Interviewer: A loop cysteine, with a second cysteine three positions along, marks this site on an HMA domain-containing protein from Rhodothermales. The binder is a helical minibinder of 89 residues.

Target sequence: MDTQTPDTLRFGIEGMTCGGCVASATRALERTPGVTVEQLTLDGPAIVRLADGADQNTVRGAVEGAGFQAVFDAE

Starting binder: SEEDIEREAAEIQKSEDFFELFQAVQRAAKEGRSVRRAAREIAEEKEGPVAEFARRLIREPDLEELPMPKIHHMAWDFLKEAVRRRRAG

Structure prediction before any mutation:
Amino acid sequence: MDTQTPDTLRFGIEGMTCGGCVASATRALERTPGVTVEQLTLDGPAIVRLADGADQNTVRGAVEGAGFQAVFDAE
Amino acid sequence: SEEDIEREAAEIQKSEDFFELFQAVQRAAKEGRSVRRAAREIAEEKEGPVAEFARRLIREPDLEELPMPKIHHMAWDFLKEAVRRRRAG
């Protein structure tokens, strides 16, 4: 357990057009149990770390709850 | 610097207060309730930048038709301006 690497999920978010969108999406993800934001920018993939049973649907729910759309077709 | 302004604006927009505003607005729209009233309640309940922004949202003529990404963008522009004014004064 002391060397376990958490699962990571790489995905896209549609609807983010500015730094404020990034900030809002980041907050929505960070407040979600089992989800830690590793990277979220306008021009790159979103990367999160998943724990405690959180999965792709968990991430989708958080992103869509903020008013954006998560895209998971790239790995 | 502009980077510092954007960093501070982003931190404010990530705050619990702004998250609550965005959730209230989105929830009202989804449930067919008045978005303008939801924003007004935030403006009356809270203080500081979130209340000021909520009051600006209330004056938006097409508020009920705005998608959430646009509202997030409006908050971003508002907060950058507010941070600039605070640092200039």

What are we judging it by?

Designer: The structures and the changes in binding are all computed from modelled interfaces, not measured. Every edit is to the binder, and each mutant is built on and compared with the incumbent, the best design so far.

Interviewer: Is binding lost with arginine in place of Lys14 and arginine in place of His72?

Designer: Yes, predicted binding declines steeply. Lys14, in a loop, lies against the target's Ala23, Thr26 and Arg27. His72, on the binder's fifth helix, nestles against target Cys21, Ser24 and Phe68, hydrogen-bonding to Ser24 and the Ala66 backbone. A long, charged arginine may not fit where that compact ring sits, but the mutant has no reliable pose to check.

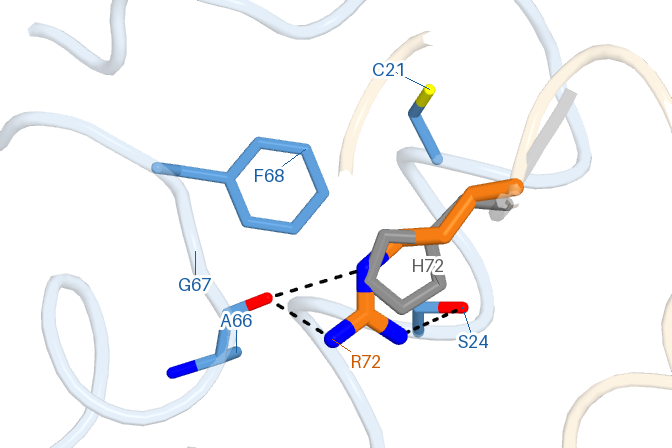
Arginine in place of His72 near target Cys21, Ser24 and Phe68, with the old side chain gray, the new one orange and target residues blue. Each close-up shows one of several predicted models, with close polar atoms joined by dashes; the text counts only contacts that most of the models share.

Interviewer: Evaluate tryptophan in place of Gln13 with arginine in place of Pro69: better, worse or equivalent?

Designer: A much worse binder, by prediction. Gln13, on the first helix, lies over the target's Gly20 and Ala23 and hydrogen-bonds to the Gly20 backbone and Ser24. Pro69, on the fifth, touches target Phe68. Either bulky replacement could disturb the fit, and no convincing complex emerges.

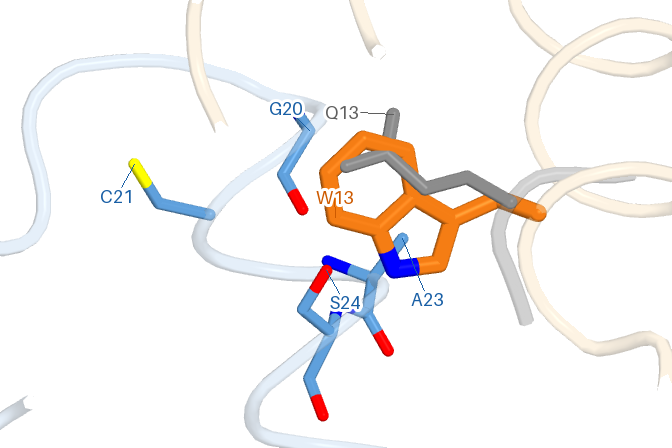
Tryptophan in place of Gln13, overlaid on the incumbent's pose beside target Gly20, Ala23 and Ser24.

Interviewer: Does phenylalanine in place of Gln13, with glutamate in place of Lys14, favour or disfavour binding?

Designer: It strongly disfavours predicted binding. Phenylalanine cannot make glutamine's hydrogen bonds, and glutamate puts negative charge near the target's Glu30. Both are plausible causes, though the pose is too uncertain to tell.

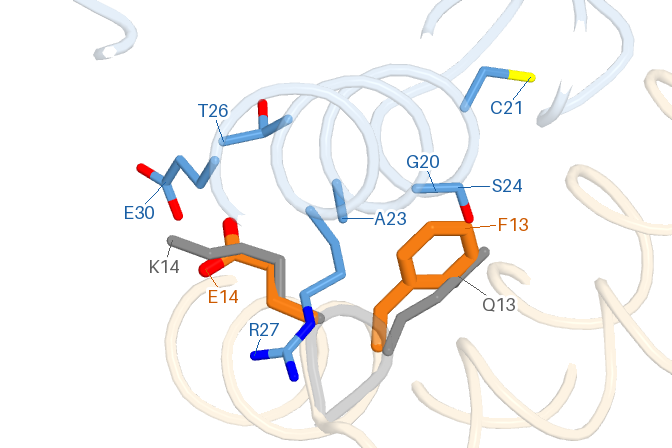
Phenylalanine in place of Gln13 and glutamate in place of Lys14, overlaid on the incumbent's pose near target Gly20, Ser24, Arg27 and Glu30.

Interviewer: Does valine in place of Gln13, with leucine in place of Phe19, improve recognition?

Designer: No, modelled recognition worsens sharply. Phe19, on the second helix, rests on the target's Arg27, Ala28 and Arg31. Leucine keeps that position hydrophobic, whereas valine removes the amide at 13. I suspect the valine, but there is no dependable pose.

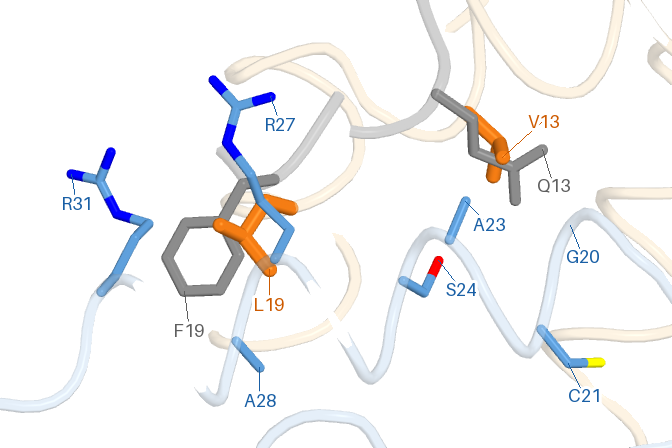
Valine in place of Gln13 and leucine in place of Phe19, with target Gly20, Ser24, Arg27, Ala28 and Arg31.

Interviewer: Is binding lost with phenylalanine in place of Ala10?

Designer: No, a large gain is predicted. Ala10, on the first helix, only grazes the target's Ala23, while the ring covers both Val22 and Ala23, probably burying hydrophobic surface that alanine leaves open. The binder's Lys14 also gains a salt bridge to Glu30, and its Phe22 settles against Ser24. This mutant becomes the incumbent.

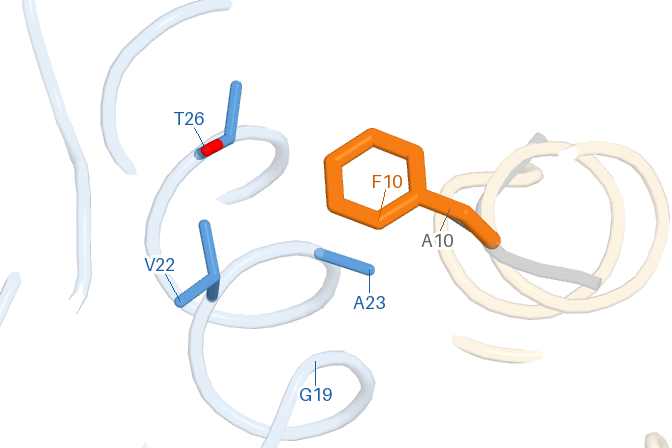
Phenylalanine in place of Ala10, beside target Val22 and Ala23.

Interviewer: How do you rate isoleucine in place of Gln13 with tyrosine in place of His73?

Designer: As a far worse binder in the model. On the fifth helix, tyrosine touches the target's Cys18 just as histidine does. Isoleucine still covers Gly20 and Ala23 but makes no hydrogen bonds, and the binder's His72 loses its bond to the Ala66 backbone. Packing alone seems insufficient at 13, though tyrosine may contribute to the drop.

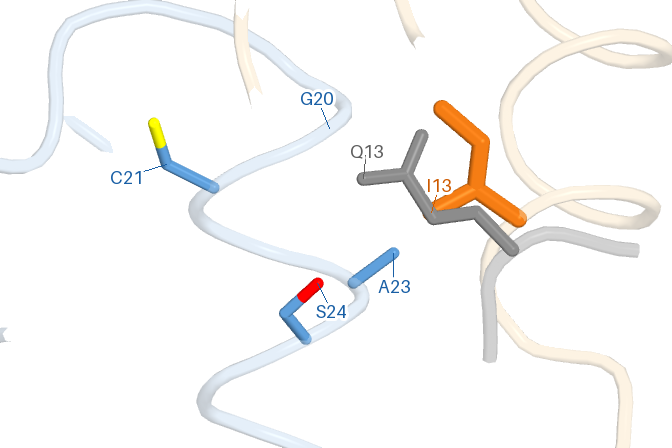
Isoleucine in place of Gln13, with target Gly20, Ala23 and Ser24.

Interviewer: Comment on whether proline in place of Gln13 favours or disfavours binding.

Designer: It is expected to disfavour binding heavily. This edit alone leaves no trustworthy pose. Proline lacks the side-chain amide and may also distort the first helix.

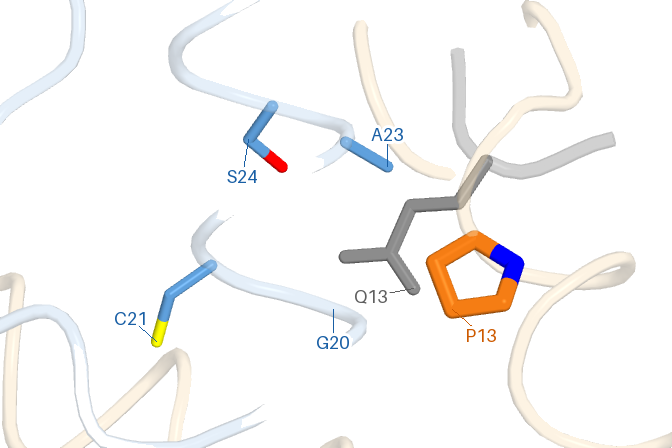
Proline in place of Gln13, near target Gly20 and Ser24.

Interviewer: Does aspartate in place of Glu16 confer improved recognition?

Designer: No, predicted recognition is essentially unaffected. Glu16, on the second helix, leans on the target's Arg27 and forms a salt bridge with it. The shorter aspartate gives up that packing but pairs with Arg31 as well, perhaps an even trade. The incumbent stays.

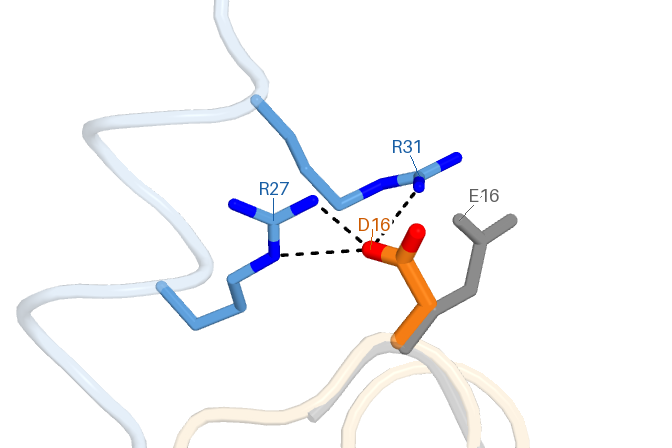
Aspartate in place of Glu16, with target Arg27 and Arg31.

Interviewer: Is binding lost with glutamine in place of Glu16?

Designer: No, it's preserved at about the same predicted level. The neutral amide hydrogen-bonds to the target's Arg27, replacing the salt bridge, so a polar partner seems enough here. Glu16 remains in the incumbent.

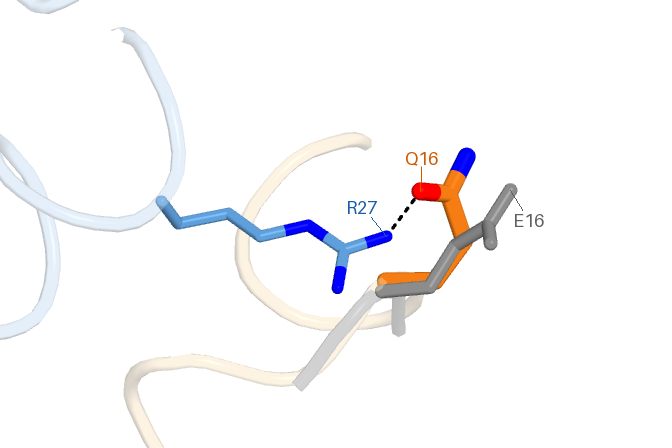
Glutamine in place of Glu16, beside target Arg27.

Interviewer: Evaluate aspartate in place of Glu16 together with asparagine in place of Gln26.

Designer: A better binder, as modelled. Asp16 again pairs with the target's Arg27 and Arg31. Further along the second helix, Gln26 hydrogen-bonds to the target's Glu64 backbone and rests on Gly65, whereas the shorter asparagine bonds to the backbone of both. Since aspartate alone makes little difference, the gain likely comes from asparagine or the combination. Both edits enter the incumbent.

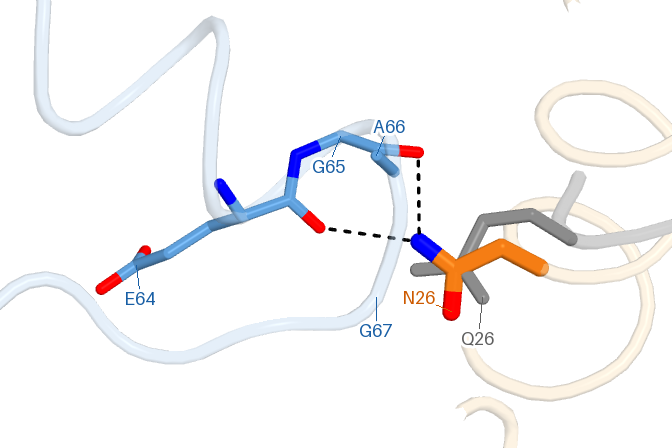
Asparagine in place of Gln26, with target Glu64 and Gly65.

Interviewer: Does asparagine in place of Gln13 favour or disfavour binding?

Designer: It disfavours it, the prediction says. Asparagine keeps the packing on target Gly20 and Ala23 and the hydrogen bond to Ser24, but loses the bond to the Gly20 backbone. The binder's His72 also slips off Cys21. Apparently the amide needs glutamine's extra methylene for reach.

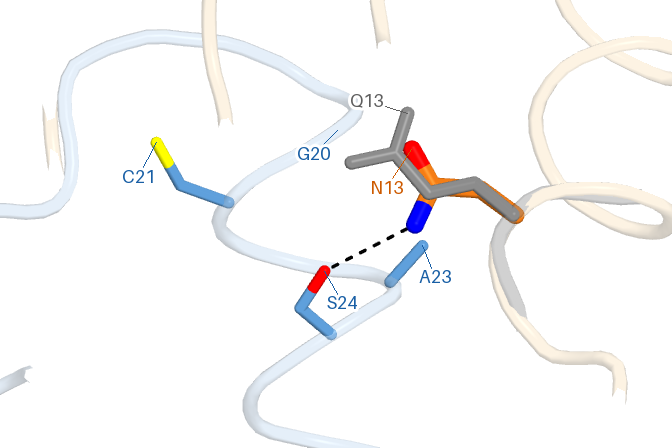
Asparagine in place of Gln13, with target Gly20, Cys21, Ala23 and Ser24.

Interviewer: Does recognition improve with valine in place of Lys14 and glutamate in place of Asp16?

Designer: No, computed recognition is far worse. Glutamate keeps the salt bridges to the target's Arg27 and Arg31. Valine still touches Ala23 and Arg27 but loses Thr26 and the salt bridge to Glu30. With the two acids nearly interchangeable earlier, losing the long, positive side chain at 14 is the likelier cause.

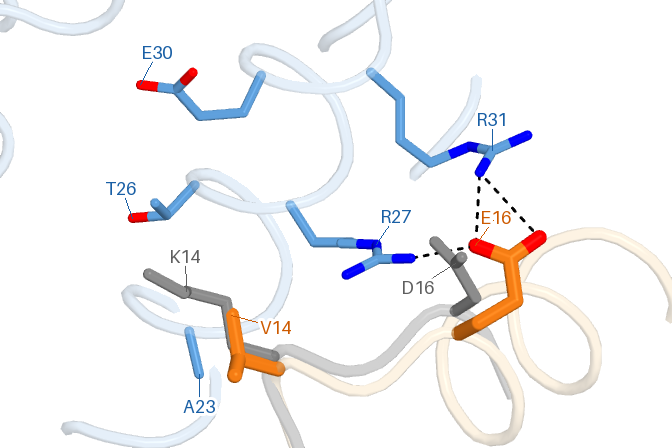
Valine in place of Lys14 and glutamate in place of Asp16, with target Arg27, Glu30 and Arg31.

Interviewer: Is binding lost with isoleucine in place of Gln13 and histidine in place of Lys30?

Designer: Yes, it is predicted to fall a long way. Lys30, on the second helix, only brushes the target's Glu64, and histidine finds no lasting contact. Isoleucine again packs without bonding to Gly20 or Ser24, and the binder's Asp16 loses its salt bridge to Arg31. The recurring loss at 13 looks the more probable cause.

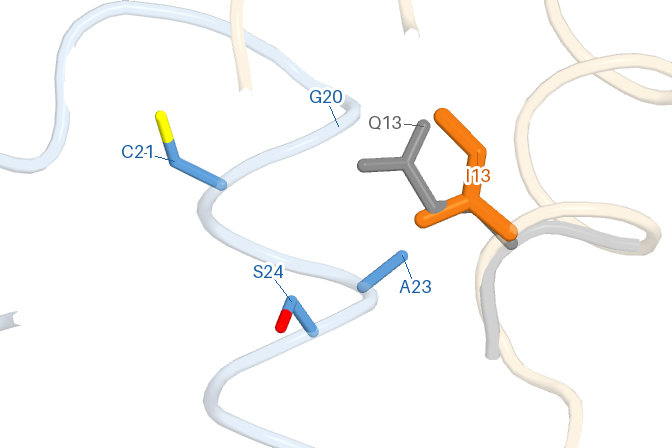
Isoleucine in place of Gln13, near target Gly20, Ala23 and Ser24.

Interviewer: Better, worse or equivalent: arginine in place of Lys14 with leucine in place of Phe19?

Designer: Better, by prediction. Arginine leaves the target's Thr26 but keeps Ala23, Arg27 and the Glu30 salt bridge. Leucine covers the same Arg27, Ala28 and Arg31 as phenylalanine, and the binder's Asp16 now packs against Arg31. These small shifts don't clearly explain the gain or assign it to either edit. Both join the incumbent, which suggests their earlier partners, at 72 and 13, caused those earlier drops.

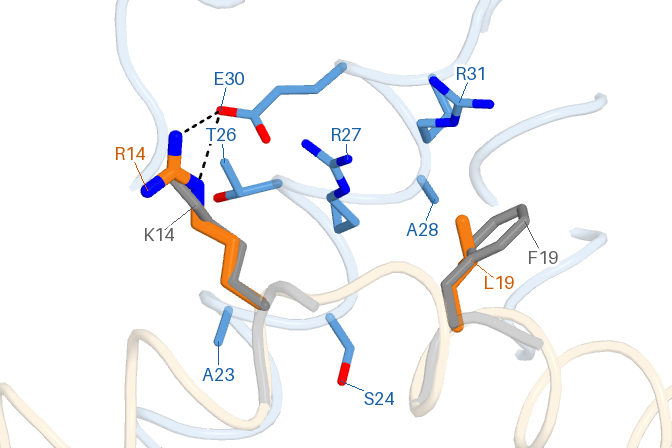
Arginine in place of Lys14 and leucine in place of Phe19, with target Ala23, Arg27, Ala28, Glu30 and Arg31.

Interviewer: Comment on alanine in place of Phe10: does it favour or disfavour binding?

Designer: It disfavours modelled binding. Alanine leaves the target's Val22 and merely skims Gly19 and Ala23. The binder's Arg14 picks up Thr26, but its Gln13 comes off Ala23. This reversal supports the value of hydrophobic cover at 10.

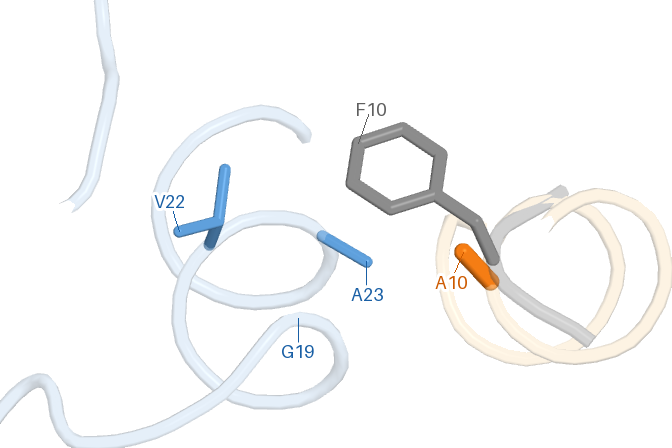
Alanine in place of Phe10, with target Gly19, Val22 and Ala23.

Interviewer: Does glutamine in place of Arg14, with tyrosine in place of Asp16, confer improved recognition?

Designer: No, recognition is expected to worsen. Glutamine keeps the packing and gains a backbone hydrogen bond with the target's Arg27, but loses the Glu30 salt bridge. Tyrosine lies against Arg27 and Arg31 with no charge to pair with them. The binder's Phe10 adds contact with Gly19, which seemingly cannot repay the lost ion pairs.

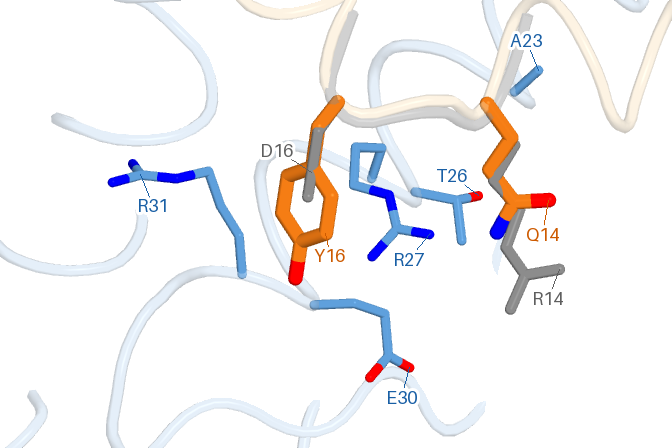
Glutamine in place of Arg14 and tyrosine in place of Asp16, with target Arg27, Glu30 and Arg31.

Interviewer: Is binding lost with tyrosine in place of Asp16 and glutamine in place of Leu19?

Designer: Yes, the predicted decline is severe. Tyrosine hardly reaches the target's Arg27. Glutamine keeps Arg27 but turns from Ala28 and Arg31 to hydrogen-bond with Ser24. Elsewhere, binder Pro69 meets target Phe68 and binder His73 bonds to Thr17. Losing the salt bridges and hydrophobic cover together probably outweighs those additions.

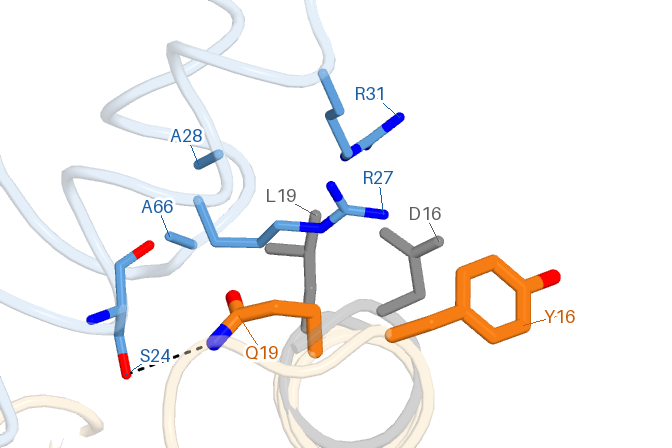
Glutamine in place of Leu19 and tyrosine in place of Asp16, with target Ser24, Arg27, Ala28 and Arg31.

Interviewer: Evaluate glutamine in place of Phe10 with threonine in place of Asn26.

Designer: A worse binder, as computed. Glutamine trades packing on the target's Val22 and Ala23 for contact with Gly19, including a hydrogen bond to its backbone. Threonine touches Gly65 and Gly67 but gives up the bonds to the Glu64 and Gly65 backbone. Either exchange could be costly.

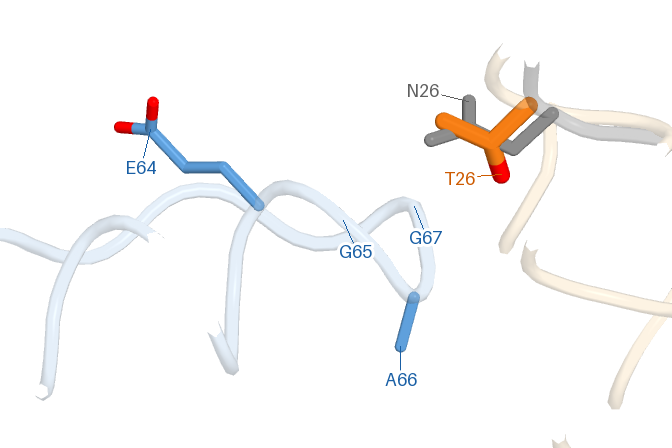
Threonine in place of Asn26, with target Glu64, Gly65 and Gly67.

Interviewer: Which design comes out best overall?

Designer: The incumbent carrying Phe10, Arg14, Asp16, Leu19 and Asn26. Its interface is modelled with confidence, and it is predicted to bind far better than the start.

Its sequence: SEEDIEREAFEIQRSDDFLELFQAVNRAAKEGRSVRRAAREIAEEKEGPVAEFARRLIREPDLEELPMPKIHHMAWDFLKEAVRRRRAG

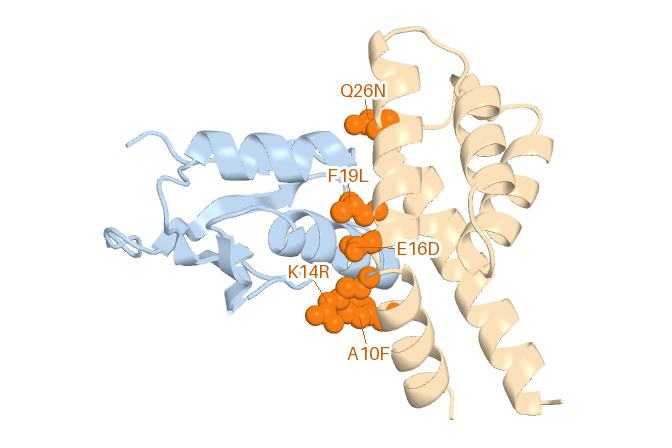
The whole final complex, with the target pale blue, the binder pale orange and the side chains that differ from the start as orange spheres.

Interviewer: So what does this target want from a binder?

Designer: The predictions favour a large hydrophobic side chain at binder position 10, over the target's Val22 and Ala23, and glutamine at 13, reaching both the Gly20 backbone and Ser24. They favour a long, positive residue at 14 facing Glu30, and an acid at 16 facing Arg27 and Arg31, although glutamine is tolerated there. Position 19 suits a hydrophobic residue over Ala28, and 26 a short amide for the Glu64 and Gly65 backbone. The binder's His72, His73 and Trp76 cover the target's Cys18 to Cys21 stretch throughout the improvements, though none is tested alone.

Above all, the predictions argue against replacing Gln13, since every mutant that does so fares worse. They also discourage a small or polar residue at 10 and, on the weaker evidence of paired edits, losing the positive charge at 14, tyrosine at 16, a polar residue at 19 and arginine at 72.